The target is a DUF2187 domain-containing protein from Enterococcus.

Target sequence: MIQELVVGKSYEIQTKNFHRSFVGKIIDLSKERILVEIEQLSLIDSENFAVHAQVEVERLDIKRQLEDDYFFS

Starting nanobody, numbered sequentially along the chain: QVQLVESGGGLAQAGGSLRLSCAASGRIDSLKSMAWFRQPPGKEREFVAAGTLSIFATYYADSVKGRFTISRDNAKNTVYLQMNSLKPEDTAVYYCAASRYPYFPREELVDYWGQGTQVTVSS

Backbone model:
């Protein structure tokens, strides 16, 4: 249950345009949009996207905050 | 084959803005991304910004992040480059590029080039 979104924090994100969840860091947060930078991406989604891409997501797409404890990369 | 036509170049003063457009036509169904490159006077052509065509995932060179924004209009197969806070070092010929690859910050992966549009920024 994510109550507050924070610029600079990483999240598990699931959208209709990705086959799997991905890890994204919020880089811009406004009333109108949430922009994330992809940090980790499944192999199947790498056909269409790359790490470091900036993508717009919806608040409901953000499933959980990932702390410094997401294991190794 | 794909044709790319740039427009919107011209003269600007430092701190000003310009908006470039690139219209893609022809057999565009195999393209996965479009991008802007630029060639400053006497220098090599360099990457500026790119976006994927499936959903719009964007990439920027460090030198333009925060000042330039790439966008698109899916209905028209057109990408735009909004150039804000212009500096004299932004003076260059700006080229539209298209690729069948989703990420191509290097020229080697570009499949099609436009003819270029001149942008000149005076101090």
């Amino acid at each position: 249950m994510i109550q507050e979104l924070v610029v600079g924090k990483s999240y598990e994100i699931q959208t209709k345009n990705f086959h799997r969840s991905f890890v994204g860091k919020i880089i811009d947060l406004s009333k109108e949009r949430i922009l994330v930078e992809i940090e980790q991406l499944s192999l199947i989604d790498s056909e269409n996207f790359a790490v470091h891409a900036q993508v717009e997501v919806e608040r409901l797409d953000i499933k959980r905050q990932l702390e410094d404890d997401y294991f190794f990369s | 084959q794909v044709q790319l036509v740039e427009s919107g170049g011209g003269l600007a003063q430092a701190g000003g803005s310009l908006r470039l457009s690139c219209a893609a036509s022809g057999r565009i169904d195999s393209l996965k991304s479009m991008a802007w490159f630029r060639q400053p006077p006497g220098k090599e052509r360099e990457f500026v910004a790119a976006g994927t065509l499936s959903i719009f995932a964007t990439y920027y060179a460090d030198s333009v992040k925060g000042r330039f924004t790439i966008s698109r209009d899916n209905a028209k197969n057109t990408v735009y480059l909004q150039m804000n806070s212009l500096k004299p070092e932004d003076t260059a010929v700006y080229y539209c590029a298209a690729s069948r690859y989703p990420y191509f910050p290097r020229e080697e992966l570009v499949d099609y080039w436009g003819q270029g549009t001149q942008v000149t920024v005076s101090s």

All structures and binding effects here come from computation rather than experiment.

What does Thr58Met do in the nanobody's CDR2 loop? Thr58 shares a backbone-to-backbone hydrogen bond with Gln54, in a strand of the target.

Result: The design is a better predicted binder and becomes the parent sequence. Met58 keeps the hydrogen bond and also rests against Gln54, probably because its longer, flexible side chain reaches surface that threonine cannot.

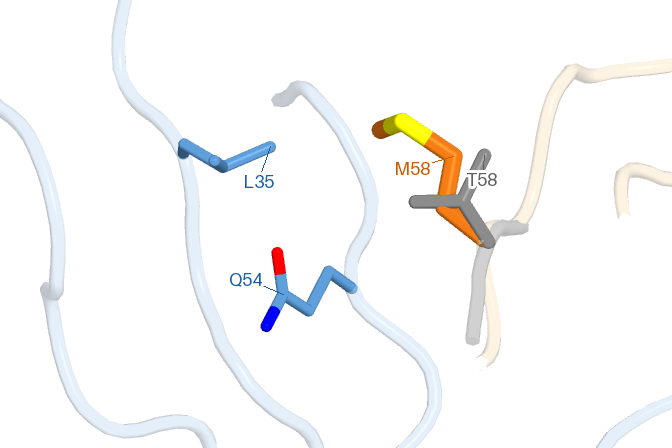
Thr58Met beside target Leu35 and Gln54, with the old side chain in gray, the new one in orange and target residues in blue. Dashes in these pictures mark polar contacts in a single prediction; only those that persist from model to model count as bonds in the text.

How does Phe56Ile fare? In the parent sequence, Phe56 of CDR2 only grazes target Gln54 and Val55.

Result: The mutation is predicted to be harmful and is dropped. Ile56 settles against target Asn17 and Phe49, while its binder neighbor Ile55 loses those same contacts. The loop seems to trade one anchor for another without covering anything new.

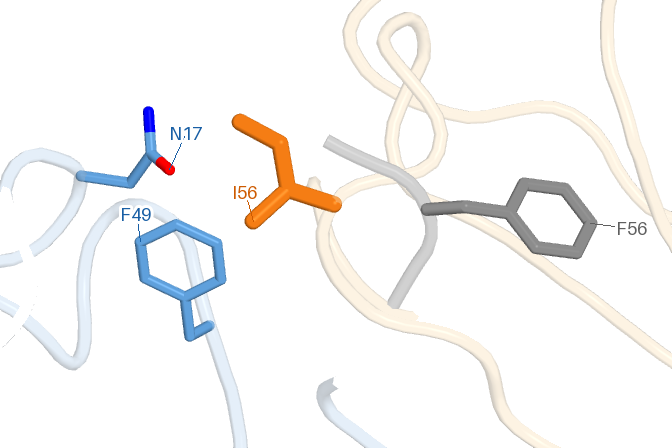
Phe56Ile with target Asn17 and Phe49.

What happens when Ile55Arg and Tyr59Lys enter CDR2 together? Ile55 lies against target Asn17 and Phe49. Tyr59 hydrogen-bonds to the backbone of target Ala50 and touches both Ala50 and Ala53.

Result: The pair is computed to be strongly unfavorable, so the parent sequence stands. No reliable binding arrangement emerges. Positive charges may suit these largely nonpolar contacts poorly, though the two effects cannot be separated.

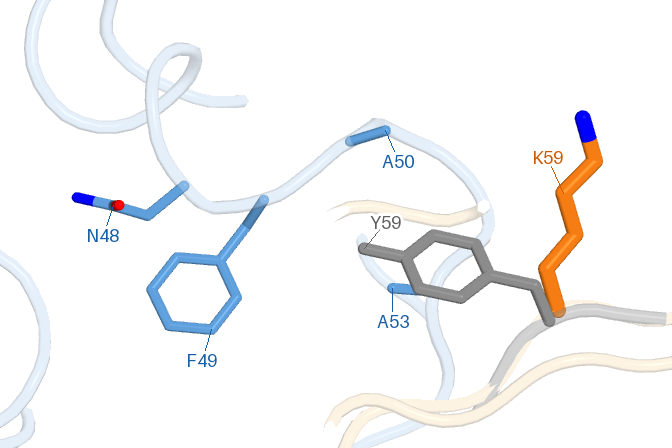
Tyr59Lys overlaid on the parent's pose, near target Asn48, Phe49, Ala50 and Ala53.

What about Phe56Tyr with Ala57Leu? Phe56 sits at the fringe of target Gln54 and Val55, and the small Ala57 touches target Phe49.

Result: This is a much poorer predicted binder, and it is set aside. Its placement on the target is too uncertain to read contacts from. Leucine might crowd Phe49, but the added hydroxyl at position 56 could also contribute.

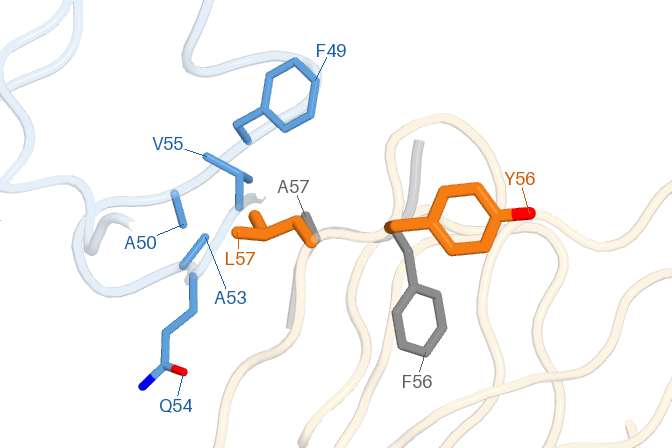
Phe56Tyr and Ala57Leu overlaid on the parent's pose, with target Phe49, Gln54 and Val55.

How do Ile55Thr and Tyr59Leu perform together? They shrink the side chains that meet target Asn17 and Phe49, and target Ala50 and Ala53, respectively.

Result: The combination is expected to hurt badly, and neither mutation is kept. The nanobody has no convincing position on the target. Threonine offers less nonpolar surface and leucine cannot make tyrosine's hydrogen bond, so either loss could be responsible.

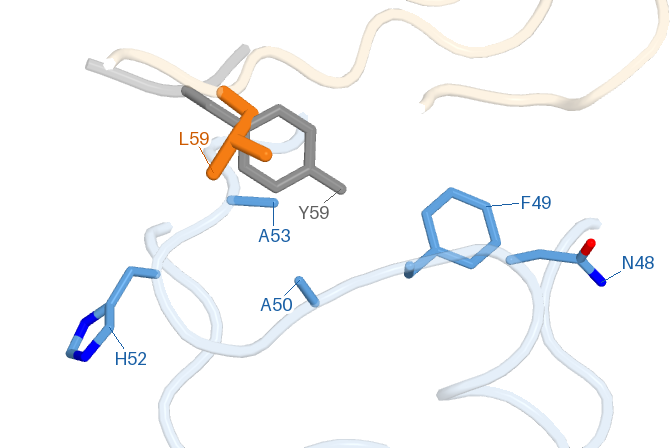
Tyr59Leu with target Phe49, Ala50, His52 and Ala53.

What comes of pairing Ile55Phe with Tyr103Lys? Ile55 contacts target Asn17 and Phe49, while Tyr103, in CDR3, leans on target Ala50.

Result: The pair is predicted to be beneficial, and both mutations join the parent sequence. Phe55 retains isoleucine's contacts and adds target Val55. Lys103 gives up Ala50 for a hydrogen bond to the backbone of Ser46, in a short target helix. A broader ring and a long hydrogen-bond donor are both plausible gains, and this design alone cannot divide the credit.

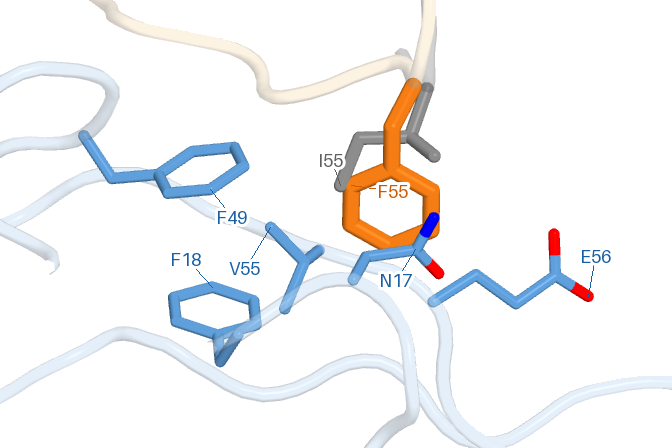
Ile55Phe among target Asn17, Phe18, Phe49 and Val55.

What is the effect of Met34Leu in CDR1 plus Phe104Gln in CDR3? Neither original residue touches the target consistently.

Result: The change is computed to be favorable, making this the new parent sequence. The replacements also lack steady target contacts, but binder Lys103 now lies against target Asn48. An indirect adjustment of the loops is possible, although the contacts do not reveal which mutation matters.

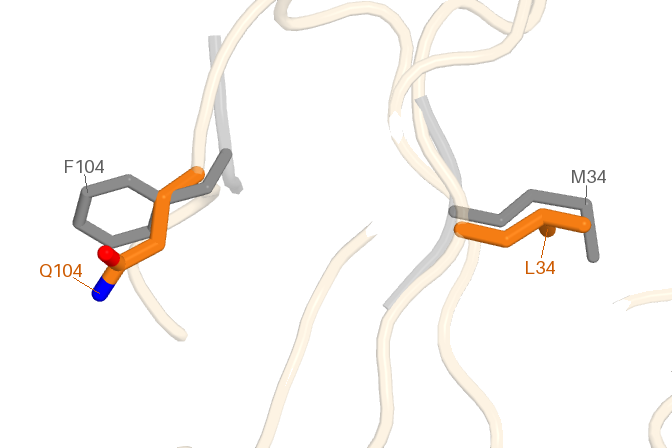
Met34Leu and Phe104Gln, with no target residue near enough to draw.

What does Tyr59Leu do on its own? Tyr59 still hydrogen-bonds to the target's Ala50 backbone and covers Ala50 and Ala53.

Result: It is predicted to be highly deleterious, so tyrosine stays. Leu59 reaches only Ala53. Elsewhere in CDR2, Phe55 loses its target contacts, while Phe56 takes over Asn17 and Phe49 and forms a backbone-to-backbone hydrogen bond with target Glu56. This suggests that tyrosine's hold on Ala50 helps position the whole loop.

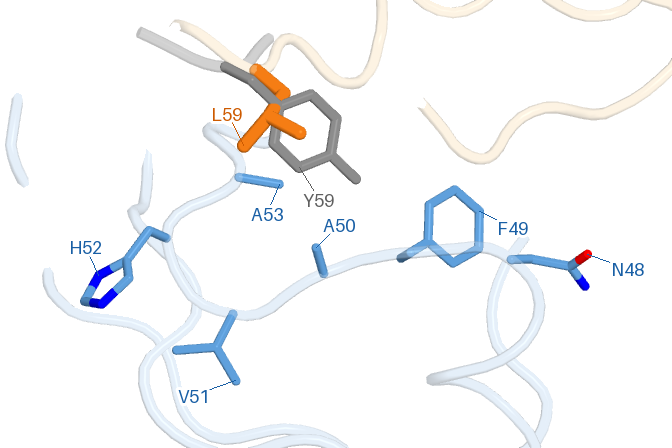
Tyr59Leu alongside the target stretch from Asn48 to Ala53.

How does the interface respond to Lys103Ala? In the current parent sequence, Lys103 hydrogen-bonds to the backbone of target Ser46 and runs along Glu47, Asn48 and Phe49.

Result: The design is a poorer predicted binder and is not kept. Ala103 makes no lasting contact with the target. A methyl group is presumably too short to reach the helix, and it cannot replace lysine's hydrogen bond.

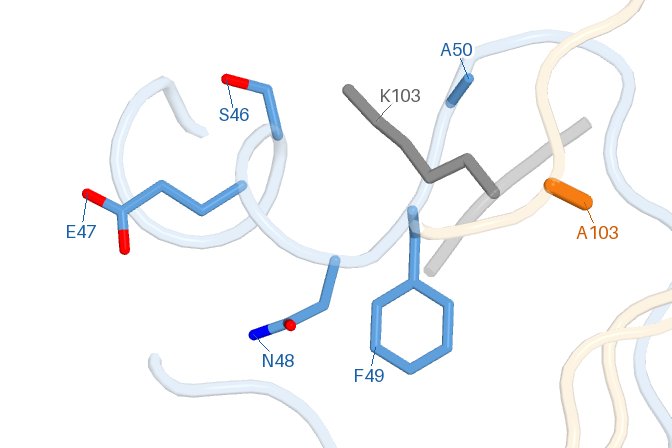
Lys103Ala with target Ser46, Glu47, Asn48 and Phe49.

What follows from Phe55Asp? The Phe55 ring sits against target Asn17, Phe49 and Val55.

Result: The mutation is computed to be very unfavorable, and Phe55 remains. Asp55 still meets Asn17 and Phe49, but the Val55 contact disappears and the nanobody shifts on the target. A small, charged side chain probably pays a price for shedding water beside this mostly hydrophobic patch.

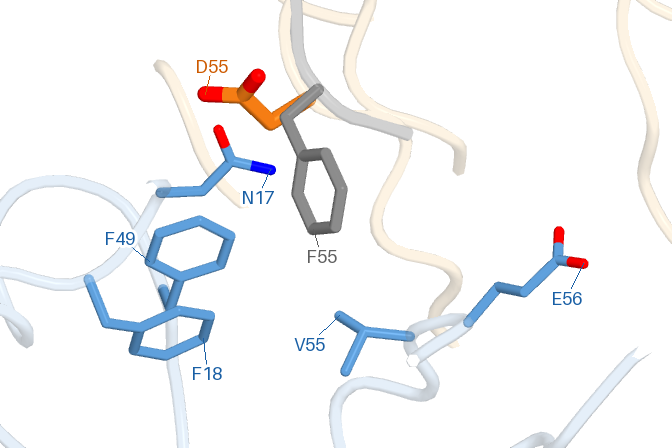
Phe55Asp near target Asn17, Phe49, Val55 and Glu56.

Where does Lys103Gly lead? It replaces the CDR3 residue that bonds to target Ser46 and lines Glu47, Asn48 and Phe49.

Result: Glycine is expected to hurt a great deal, leaving the parent sequence unchanged. Like alanine, it has no steady hold on the target. The contacts do not explain why it fares worse, though extra flexibility in CDR3 is one possibility.

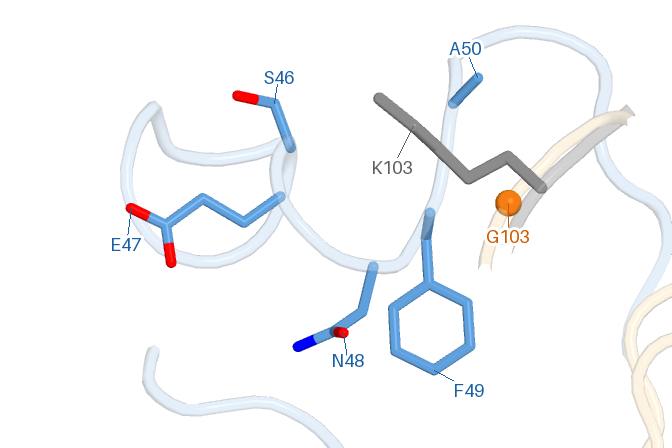
Lys103Gly beside the target stretch from Ser46 to Ala50.

What do Tyr59Phe and Pro102Leu do in combination? Tyr59 contacts target Ala50 and Ala53, with a hydrogen bond to the Ala50 backbone. Pro102, in CDR3, just brushes target Glu47 and Asn48.

Result: The design is a far poorer predicted binder and is discarded. It yields no trustworthy model of the complex. Losing the tyrosine hydroxyl or the stiffness of proline could each account for that.

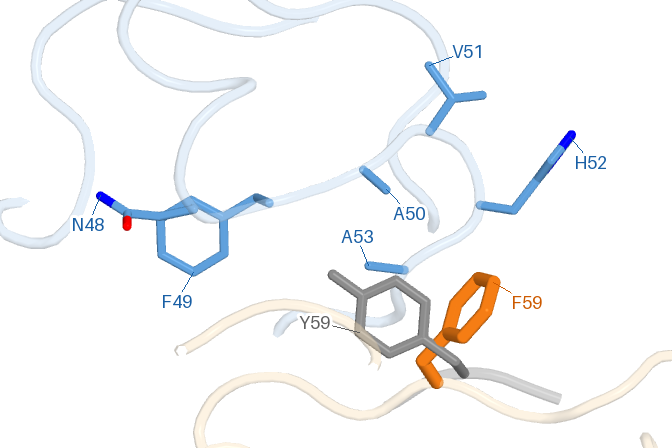
Tyr59Phe with target Phe49, Ala50, His52 and Ala53.

How does Phe55Pro fare alongside Lys103Ala? Phe55 covers target Asn17, Phe49 and Val55, and Lys103 spans target Ser46 through Phe49.

Result: Together they are predicted to be very harmful, and neither is carried forward. Pro55 keeps Asn17 and Phe49 but misses Val55, while Ala103 again loses touch with the target. The drop is larger than for Lys103Ala alone, suggesting that proline adds a cost through its smaller surface or constrained backbone.

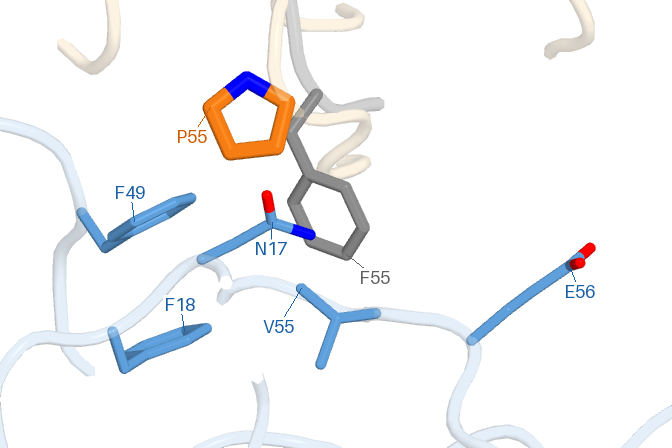
Phe55Pro among target Asn17, Phe18, Phe49 and Val55.

What happens with Tyr59Phe alone? It preserves the ring that meets target Ala50 and Ala53 and removes the hydroxyl, tyrosine's hydrogen-bond donor to the Ala50 backbone.

Result: The mutation is predicted to be severely deleterious, so Tyr59 is retained. The nanobody can no longer be placed with confidence. Since only one oxygen is missing, the hydrogen bond looks central to this interface, and its loss could suffice to explain the earlier result with Pro102Leu.

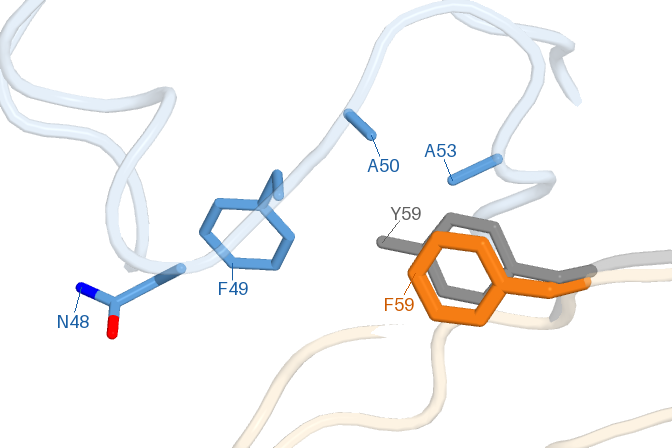
Tyr59Phe near target Asn48, Phe49, Ala50 and Ala53.

What about Phe55Thr with Pro102Lys? Phe55 rests on target Asn17, Phe49 and Val55, whereas Pro102 makes only glancing contact with target Glu47 and Asn48.

Result: The pair is computed to be unfavorable, and the parent sequence stands. Thr55 holds Asn17 and Phe49 but loses Val55. Lys102 touches and hydrogen-bonds to Asn48, while binder Lys103 slips away from Glu47. The new bond apparently does not make up for the lost packing.

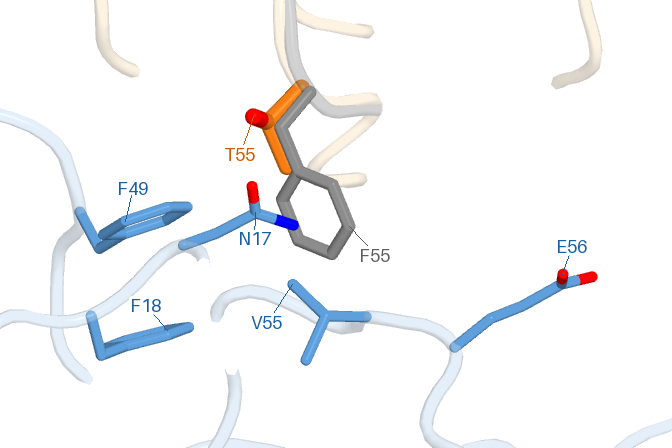
Phe55Thr with target Asn17, Phe49 and Val55.

What is the effect of Phe55Glu plus Met58Tyr? Phe55 contacts target Asn17, Phe49 and Val55, and Met58 both touches target Gln54 and pairs with its backbone.

Result: These mutations are expected to hurt substantially and are not adopted. Glu55 touches only Phe49, while Tyr58 preserves both interactions with Gln54. An acid on the hydrophobic patch is the likelier cause, as with Phe55Asp, but a cost from Tyr58 cannot be excluded.

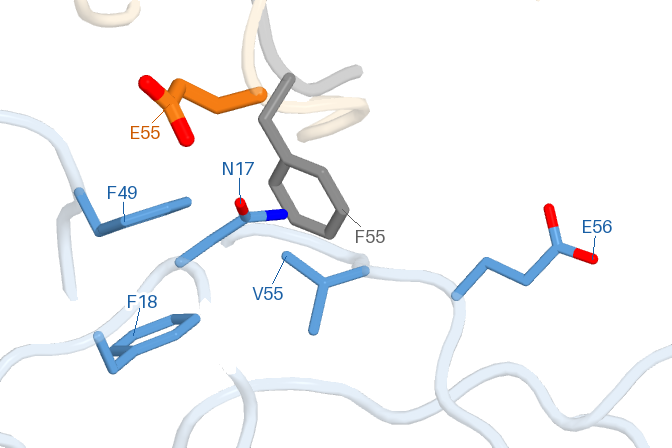
Phe55Glu beside target Asn17, Phe49, Val55 and Glu56.

The best design overall carries Met34Leu, Ile55Phe, Thr58Met, Tyr103Lys and Phe104Gln. It is a far better predicted binder than the starting nanobody, and its interface is modelled with confidence.

Final sequence: QVQLVESGGGLAQAGGSLRLSCAASGRIDSLKSLAWFRQPPGKEREFVAAGTLSFFAMYYADSVKGRFTISRDNAKNTVYLQMNSLKPEDTAVYYCAASRYPKQPREELVDYWGQGTQVTVSS

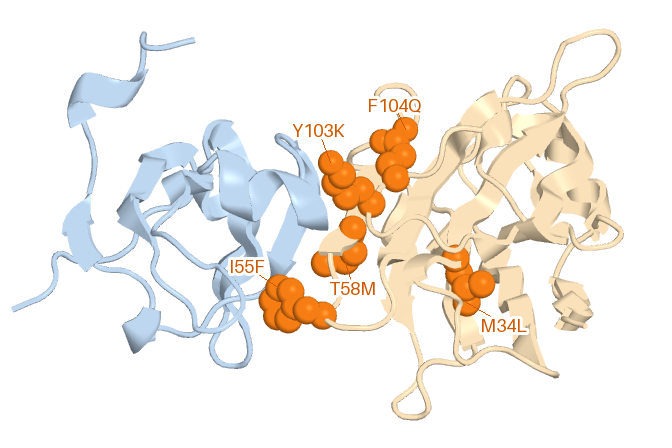
The whole final complex, with the target in pale blue, the binder in pale orange and the side chains that differ from the start as orange spheres.

The predictions favor a binder that surrounds target Phe49 and follows the neighboring strand, mostly through CDR2. Their clearest preference is tyrosine at binder position 59, with its ring on target Ala50 and Ala53 and its hydroxyl bonded to the Ala50 backbone. At position 55 they favor a large hydrophobic side chain, and phenylalanine is the only one tried that spans target Asn17, Phe49 and Val55. Methionine at 58 adds packing to the backbone bond with target Gln54. In CDR3, a long hydrogen-bond donor, lysine at 103, reaches the target's Ser46 backbone and lies along the residues that follow.

Binder Ala57 against target Phe49, framework Tyr60 against target Gln54, and a salt bridge from framework Lys65 to target Glu37 complete the modelled interface, though none is tested alone. Binder Leu34 and Gln104 are favored as a pair despite having no steady contact.

The predictions argue against replacing Tyr59, even with phenylalanine, against small or charged residues at 55, and against trimming Lys103 to alanine or glycine. They also disfavor isoleucine at 56, which takes over its neighbor's contacts, and enlarging positions 56 and 57 together.